# Mutating a nanobody against a bacterial calpastatin

The starting design is a 113-residue nanobody (VHH) that sits against a largely helical patch of a bacterial protein annotated as calpastatin.

Target sequence: MPQPPNLQRFLDAQQRDYATALSEIRAGRKRSHWMWYIFPQVQGLGYSETARFYAIQNRQEAEAYLQHPVLGPRLREISAALLTLADTDATHIMGSPDDLKLRSSMTLFAALEGADPVFQRVLDKFFGGEPDKKTLQLLRQHP

Starting nanobody: QVQLQESGGGLVQAGGSLRLSCAASGNSFSFGSMGWYRQAPGKEREFVAAIYGDGGTSYADSVKGRFTISRDNAKNTVYLQMNSLKPEDTAVYYCASRPALYWGQGTQVTVSS

Here is the predicted structure of the unmutated complex.
């Protein structure tokens, strides 16, 4: 499957870390550093070199991510794992500021046409259905 | 563009029931995620219930077992059936499309003890 160079960056990082990330989420506590490439955010939210490297550039790339035969199922799976937890406090599970990055990521993917309900379910469970407004603004600017 | 119109609010005694309706105009919401929120005087607006594109639902803990959200796609309408009402359910109830949170004007629900 041909891919933009930026999606390969996710495959490379996740080859190492996806199983660990899934295990930590299922246990109810993020313990290691994988946020940027497991729950990607739209370009314009983070300014560190790492945040910019793993940023989703636009709606087209977000759609390609969800349609990707490896990355899409993984995002849905780990998002669904959050829904299995009894804990409803994103800060307890993710820590700060990764709790806010989770909201940004779930907002990005929930905003895509035909999106899996799981992303909005995460927003509802952990954030009272409140989206990251900056993410929505950035998506409107980069259709 | 989305326009949302809530109706069905009113005054009811504790233990009673009300059914709220939210009529949507605009095509995308008959298949998208819709939610009900409420705001009591002096409090922040809070999530109550959601219905998703696949027909699944979710509820705030404070209303589980008492409230039921449903949807009629032919009418582009979302409903909130509220049973076993308590005075603490008194609020203005808003429907919203999600994730962008386009709101209706709200409908008042008052539960007297």
């Amino acid at each position: 499957m041909p891919q933009p160079p930026n999606l390969q960056r996710f495959l490379d990082a996740q080859q190492r870390d996806y199983a660990t990330a899934l295990s930590e989420i299922r246990a109810g506590r993020k313990r290691s550093h994988w946020m940027w490439y497991i729950f990607p955010q739209v370009q314009g939210l983070g300014y560190s070199e790492t945040a910019r490297f793993y940023a989703i550039q636009n709606r087209q790339e977000a759609e390609a991510y969800l349609q990707h035969p490896v990355l899409g199922p993984r995002l849905r799976e780990i998002s669904a794992a959050l829904l299995t937890l009894a804990d409803t406090d994103a800060t307890h599970i993710m820590g700060s500021p990764d709790d806010l990055k989770l909201r940004s990521s779930m907002t990005l993917f929930a905003a895509l046409e035909g999106a899996d309900p799981v992303f909005q379910r995460v927003l509802d469970k952990f954030f009272g259905g409140e989206p990251d407004k900056k993410t929505l603004q950035l998506l409107r600017q980069h259709p | 563009q989305v326009q949302l119109q809530e109706s069905g609010g009113g005054l009811v005694q504790a233990g009673g029931s009300l059914r709220l309706s939210c009529a949507a105009s605009g095509n995308s919401f008959s298949f998208g995620s819709m939610g009900w929120y409420r705001q009591a005087p002096g409090k922040e607006r809070e999530f109550v219930a959601a219905i998703y594109g696949d027909g699944g639902t979710s509820y705030a803990d404070s209303v589980k077992g008492r409230f039921t959200i449903s949807r009629d796609n032919a009418k582009n309408t979302v409903y909130l059936q509220m049973n076993s009402l308590k005075p603490e359910d008194t609020a203005v109830y808003y429907c919203a499309s999600r994730p962008a949170l386009y709101w209706g004007q709200g409908t008042q629900v008052t539960v007297s003890s």

Residues are numbered sequentially along each chain, not by an antibody scheme. All structures here are predicted, and every binding outcome is computed from them rather than measured.

In the nanobody's CDR2 loop, Tyr52 lies against target Pro117, Gln120, Arg121 and Asp124, hydrogen-bonding to the last, while Asp54 also touches Pro117. In CDR3, Arg98 rests on target Gln120 and forms a salt bridge with Asp124. Pro99 covers target Ala110 and Ala111, and Leu101 meets Pro131 in a target loop.

Each mutant is made from and compared with the reference, the best design so far, which is initially the starting nanobody.

## 1. S33N, G53S and P99A

This triple mutant is predicted to bind more tightly and becomes the reference. In CDR1, Ser33 only grazed target Gln120, whereas Asn33 rests on both Gln120 and Pro117. Ser53 adds marginal contact with target Ala115 and Pro117. Ala99 keeps the proline's contacts and gains a backbone hydrogen bond to target Gln120, plausibly because removing the ring frees a backbone NH.

Nanobody Arg98 leaves Gln120 and Asp124, hydrogen-bonds to the backbone of target Ala111 and approaches the like-charged target Arg59. Framework Tyr37 bonds to the backbone of target Gly129, and Leu101 leaves Pro131. No single mutation can be credited with the gain.

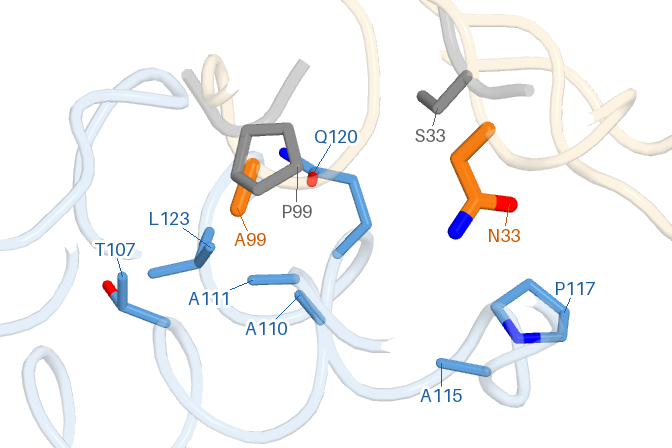
P99A and S33N near target Ala110, Ala111, Pro117 and Gln120, with old side chains gray, new ones orange and target residues blue. Only one of the repeated predictions is pictured each time, with dashes for its possible hydrogen bonds; a bond that most other predictions lack is treated as absent in the text.

## 2. G56F, R98K and A99Q

Predicted binding is greatly reduced, and the model cannot place the mutant confidently. In the reference, nanobody Arg98 lies along target Ala111, Leu112 and Glu113, and lysine keeps its charge but offers fewer hydrogen-bonding options. Gln99 would bring a polar amide to the target's nonpolar alanines, and Phe56 adds a ring where glycine just brushed target Arg121. Any of these could be responsible.

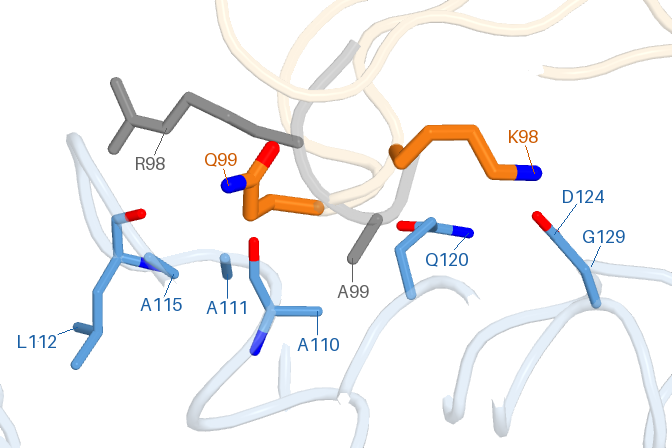
R98K and A99Q overlaid on the reference pose, near target Ala110, Ala111, Leu112 and Gln120.

## 3. N33P and D54W

The pair is predicted to impair binding severely, leaving no reliable pose. Proline removes the amide that nanobody Asn33 holds against target Pro117 and Gln120, and it constrains the backbone. Tryptophan is much bulkier than Asp54 and cannot reproduce its salt bridge to target Arg121 in the reference. Their effects cannot be separated.

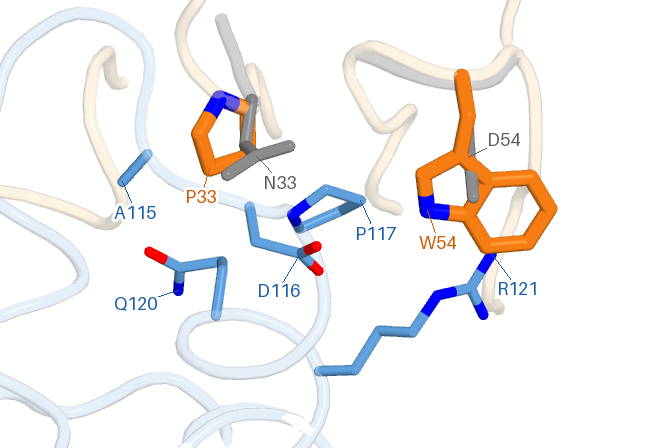
D54W and N33P superimposed on the reference pose beside target Pro117, Gln120 and Arg121.

## 4. S53I, D54M and L101E

Computed binding goes down sharply, and the mutant's position is uncertain. Ile53 and Met54 make a polar stretch of CDR2 hydrophobic and remove the charge facing target Arg121. In the reference, nanobody Leu101 touches target Leu136 and Arg140. Glutamate might pair with the arginine but would suit the leucine poorly.

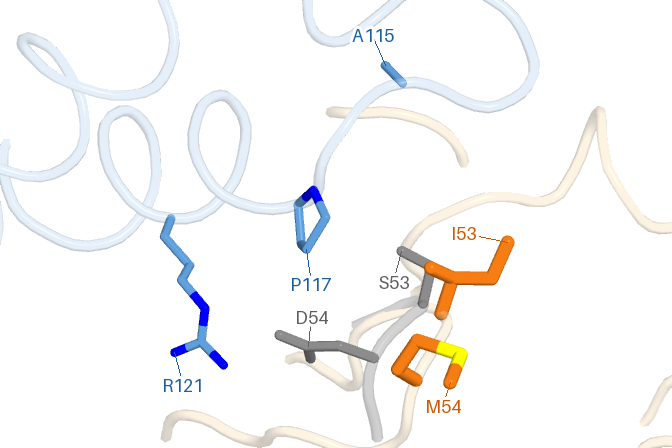
D54M and S53I laid onto the reference pose, with target Ala115, Pro117 and Arg121.

## 5. G56D and A99I

This mutant is predicted to bind far more weakly, although both new side chains gain contacts. Nanobody Asp56 forms a salt bridge with target Arg121. Ile99 retains the alanine contacts and backbone hydrogen bond while extending to target Gln120, Leu123 and Pro131.

However, nanobody Tyr37 loses its bond to target Gly129, and Arg98 no longer rests on Ala111. The contacts do not readily explain so large a drop. The β-branched isoleucine may fit awkwardly, or CDR2 may need glycine's flexibility.

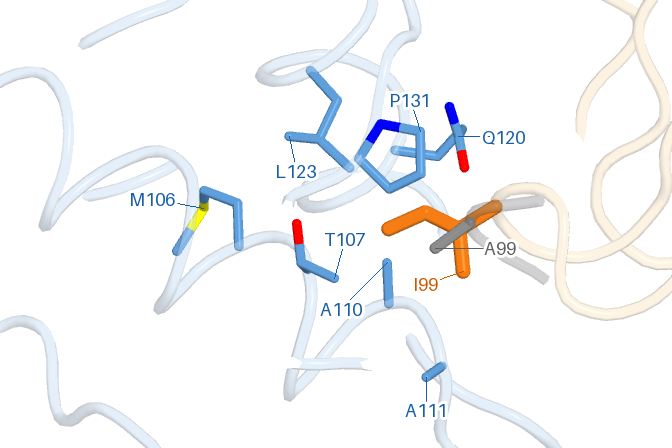
A99I among target Ala110, Ala111, Gln120, Leu123 and Pro131.

## 6. A50G, D54Q and T57N

Predicted binding is reduced by these CDR2 mutations. Nanobody Gln54 still touches target Pro117 but, being neutral, loses the salt bridge to Arg121. Gly50 gives up a faint contact with target Asp124, and Asn57 skims Arg121 as threonine did. A new backbone hydrogen bond from nanobody Gly55 to Arg121 apparently does not compensate. The lost charge is a plausible cause, though it is not isolated.

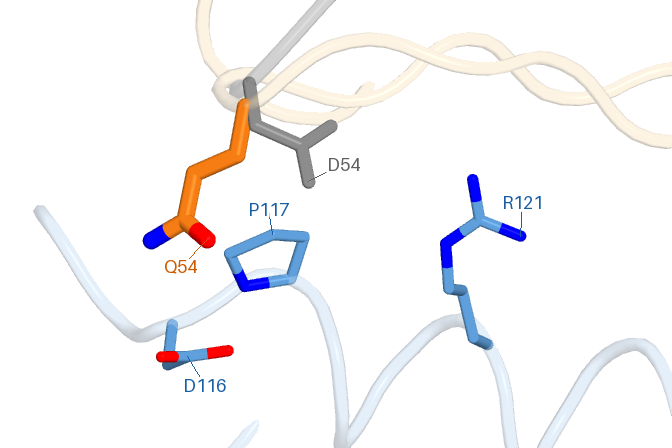
D54Q next to target Asp116, Pro117 and Arg121.

## 7. S30G

Predicted binding is essentially unchanged, so the reference is retained. Nanobody Ser30 only brushes target Glu113, and glycine makes no lasting contact. This peripheral CDR1 side chain appears to contribute little.

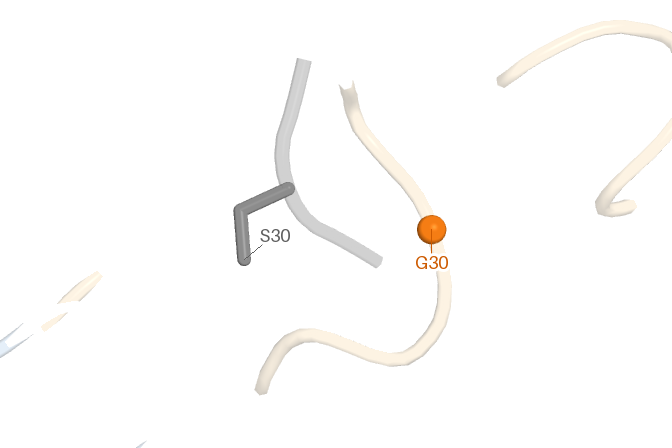
S30G with the reference laid onto the mutant's pose and no target residue near enough to draw.

## 8. A50S and Y52D

The double mutant is predicted to bind much more weakly and has no dependable pose. Ser50 adds only a hydroxyl near target Asp124. Asp52 is the larger chemical change, removing the ring that spans target Pro117, Gln120 and Arg121 and the hydrogen bond to Asp124. It is the likelier cause, though this pair alone cannot establish that.

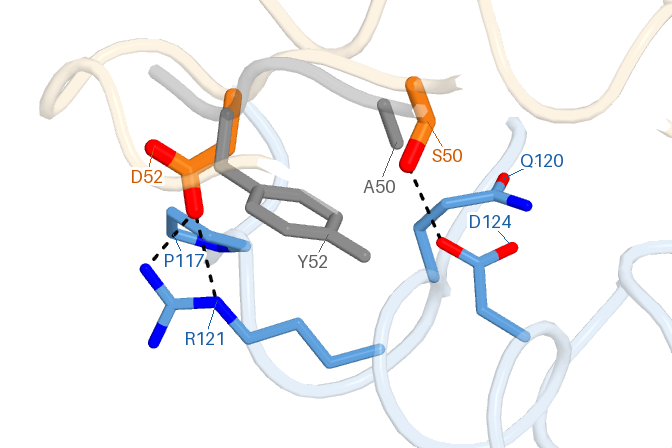
Y52D and A50S with target Pro117, Gln120, Arg121 and Asp124.

## 9. D54V and A100L

Computed binding goes down steeply, with no trustworthy placement on the target. Valine at nanobody position 54 cannot form the salt bridge to target Arg121. Ala100 in CDR3 already lies against target Pro131, so leucine may crowd that loop. Either mutation could account for the loss.

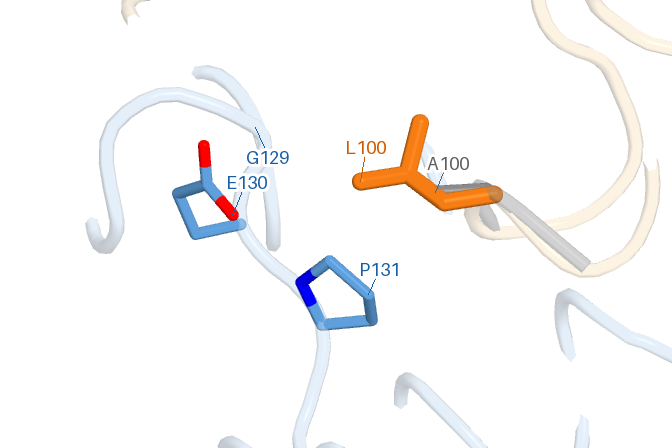
A100L beside target Gly129, Glu130 and Pro131.

## 10. N33I

This single mutation is predicted to impair binding greatly. Nanobody Ile33 touches target Pro117 and Gln120 just as asparagine does, so contacts alone do not explain the result. A polar amide may suit the neighboring glutamine better than a branched hydrocarbon does.

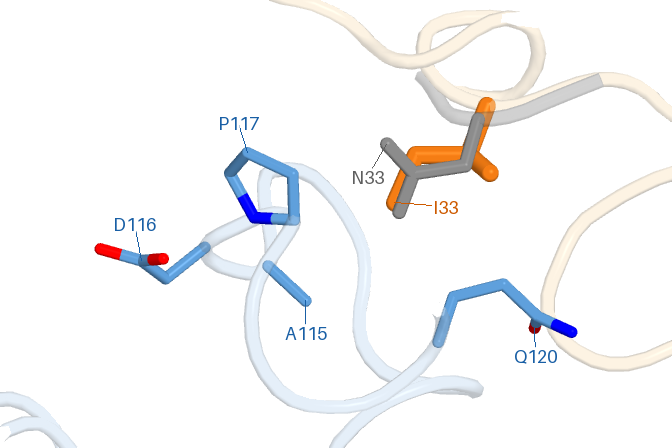
N33I near target Ala115, Asp116, Pro117 and Gln120.

## 11. N33L, S53W and A99L

Predicted binding is heavily reduced, and no pose emerges with confidence. Leu33 again puts a hydrophobic side chain by target Gln120, and Trp53 adds a large ring where serine skimmed target Ala115 and Pro117. Leu99 enlarges the side chain facing target Ala110 and Ala111. The N33I result casts suspicion on position 33, but the other mutations cannot be judged separately.

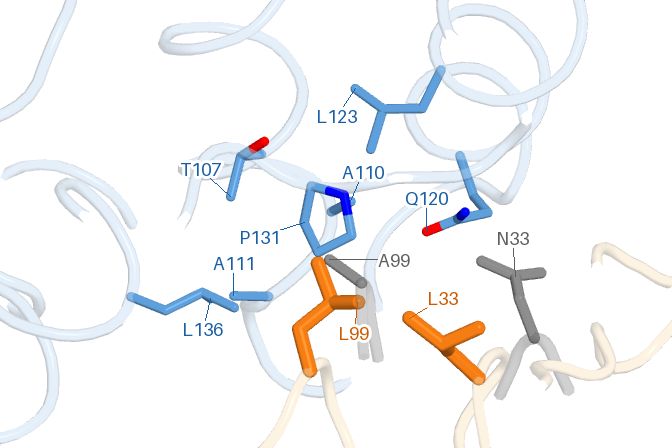
A99L and N33L with target Thr107, Ala110, Ala111, Gln120 and Leu123.

## 12. S53Y, D54Y and A99L

This combination is predicted to bind far more weakly, again without a settled pose. Adjacent tyrosines replace small CDR2 residues near target Pro117 and remove the acid that pairs with Arg121. Crowding or the lost charge could explain the drop, and either could mask the effect of nanobody Leu99.

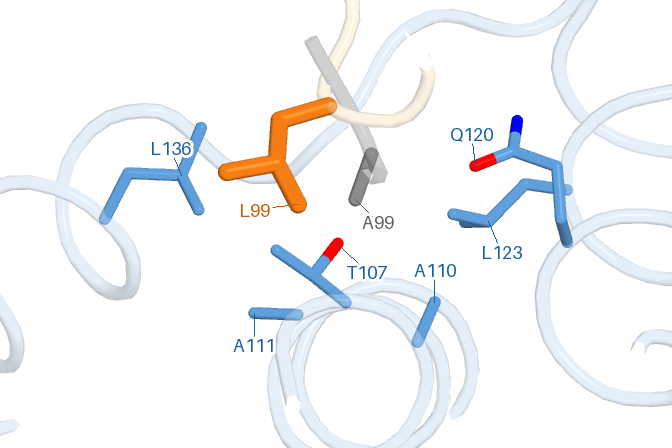
A99L near target Thr107, Ala110, Ala111 and Leu123.

## 13. Y52D

On its own, Y52D is predicted to impair binding severely, and the model finds no convincing pose. It is therefore sufficient to explain the loss in mutant 8. Aspartate cannot cover the target helix from Pro117 to Arg121 as tyrosine does, and it replaces a hydrogen-bond donor to target Asp124 with a potentially repelling charge.

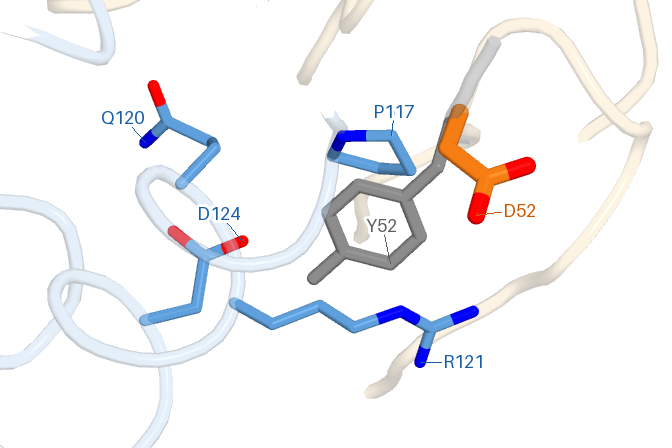
Y52D overlaid on the reference pose, facing target Pro117, Gln120, Arg121 and Asp124.

## 14. F31L

Predicted binding is improved, and F31L is carried into the new reference. Neither phenylalanine nor leucine at this CDR1 position keeps steady contact with the target, so direct contacts offer no explanation. The smaller side chain may change how the nanobody's loops settle.

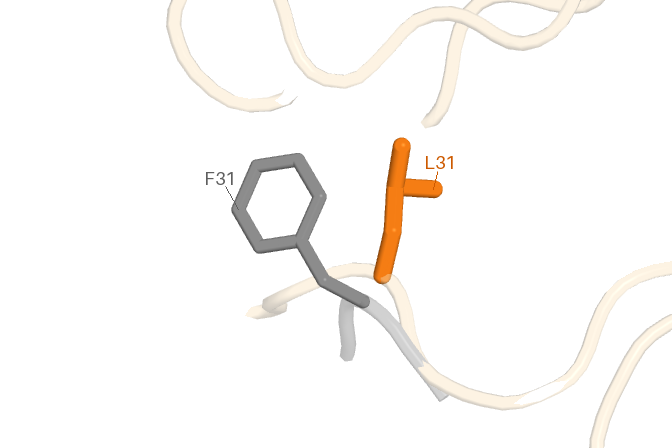
F31L, with no target residue close enough to be shown.

## 15. R98G and A99L

The mutant is predicted to bind more tightly and replaces the reference. Nanobody Leu99 keeps the contacts that alanine had with target Thr107, Ala110 and Ala111, along with the backbone hydrogen bond to Gln120. Gly98 only grazes Gln120, giving up arginine's backbone bond to Ala111 and its contacts with Ala111 and Glu113. Nanobody Tyr37 also leaves target Gly129, and Leu101 leaves Leu136.

Computed binding thus goes up despite lost contacts. Leucine may fill the mostly nonpolar patch better, while glycine may let CDR3 accommodate it. Neither mutation is isolated, but Leu99, also present in mutants 11 and 12, is evidently acceptable in this setting.

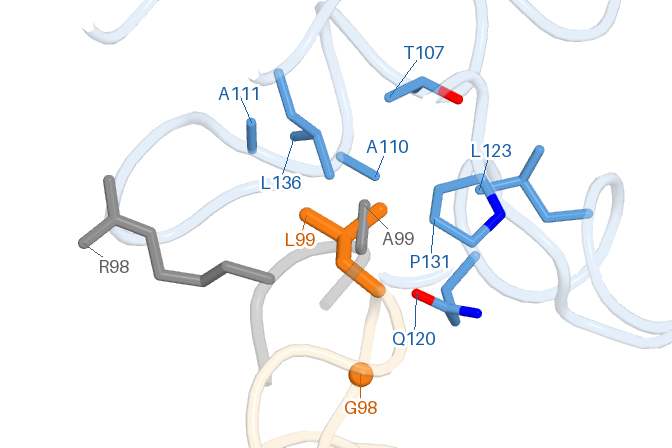
A99L and R98G near target Thr107, Ala110, Ala111 and Gln120.

## 16. N33D, G56A and S58T

Computed binding goes down markedly, with the pose left unresolved, and the reference stands. Asp33 resembles asparagine in shape but places a charge against target Gln120. Ala56 restricts the CDR2 backbone near target Arg121, while Thr58 replaces a serine with no stable target contact. The first two seem likelier causes, though none is tested alone.

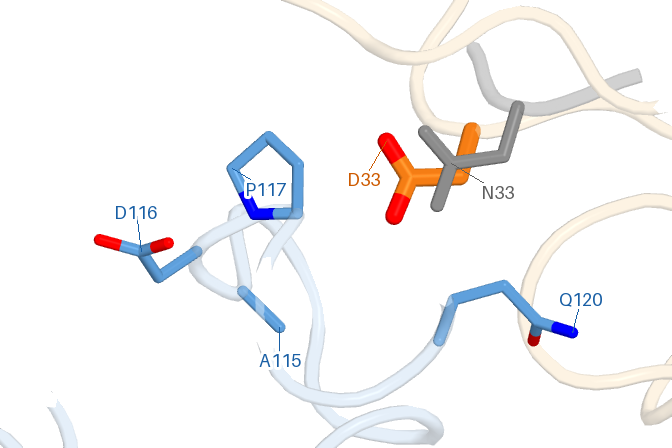
N33D beside target Ala115, Asp116, Pro117 and Gln120.

## The best design and what the target favors

Mutant 15 is the best overall. It carries F31L, S33N, G53S, R98G and P99L relative to the start, has a confidently modelled interface and is predicted to bind far more tightly.

Final nanobody: QVQLQESGGGLVQAGGSLRLSCAASGNSFSLGNMGWYRQAPGKEREFVAAIYSDGGTSYADSVKGRFTISRDNAKNTVYLQMNSLKPEDTAVYYCASGLALYWGQGTQVTVSS

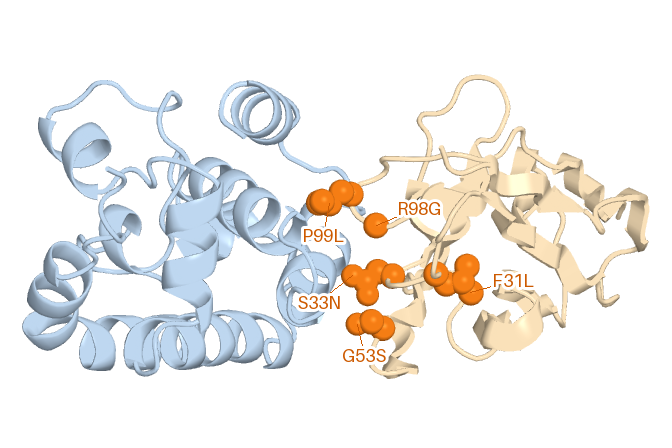
The final complex, with the target pale blue, the nanobody pale orange and side chains that differ from the start as orange spheres.

The predictions favor a binder that covers the target's helical face from Pro117 to Asp124. Nanobody Tyr52 does this with an aromatic ring and a hydrogen bond to Asp124, supported by the small, neutral amide of Asn33 against Gln120. Asp54 touches target Pro117, and every mutant replacing it fares worse, although always with other mutations present. Its salt bridge to Arg121 is not a feature of the final model.

At target Thr107, Ala110 and Ala111, the predictions favor a nonpolar residue at nanobody position 99 whose backbone can bond to Gln120, with leucine next to Gly98 the best combination tried. The small Ala100 meets target Pro131, and framework Phe47 rests on Asp124 and Gly128. Leu31 is preferred to phenylalanine despite making no steady contact.

The clearest substitutions to avoid are aspartate at nanobody position 52 and isoleucine at 33. Bulky residues at 53 and 54, replacements of Gly56 and other changes to Asn33 are also disfavored, though only on evidence from combined mutations. Extra contacts or salt bridges do not by themselves improve predicted binding to this target.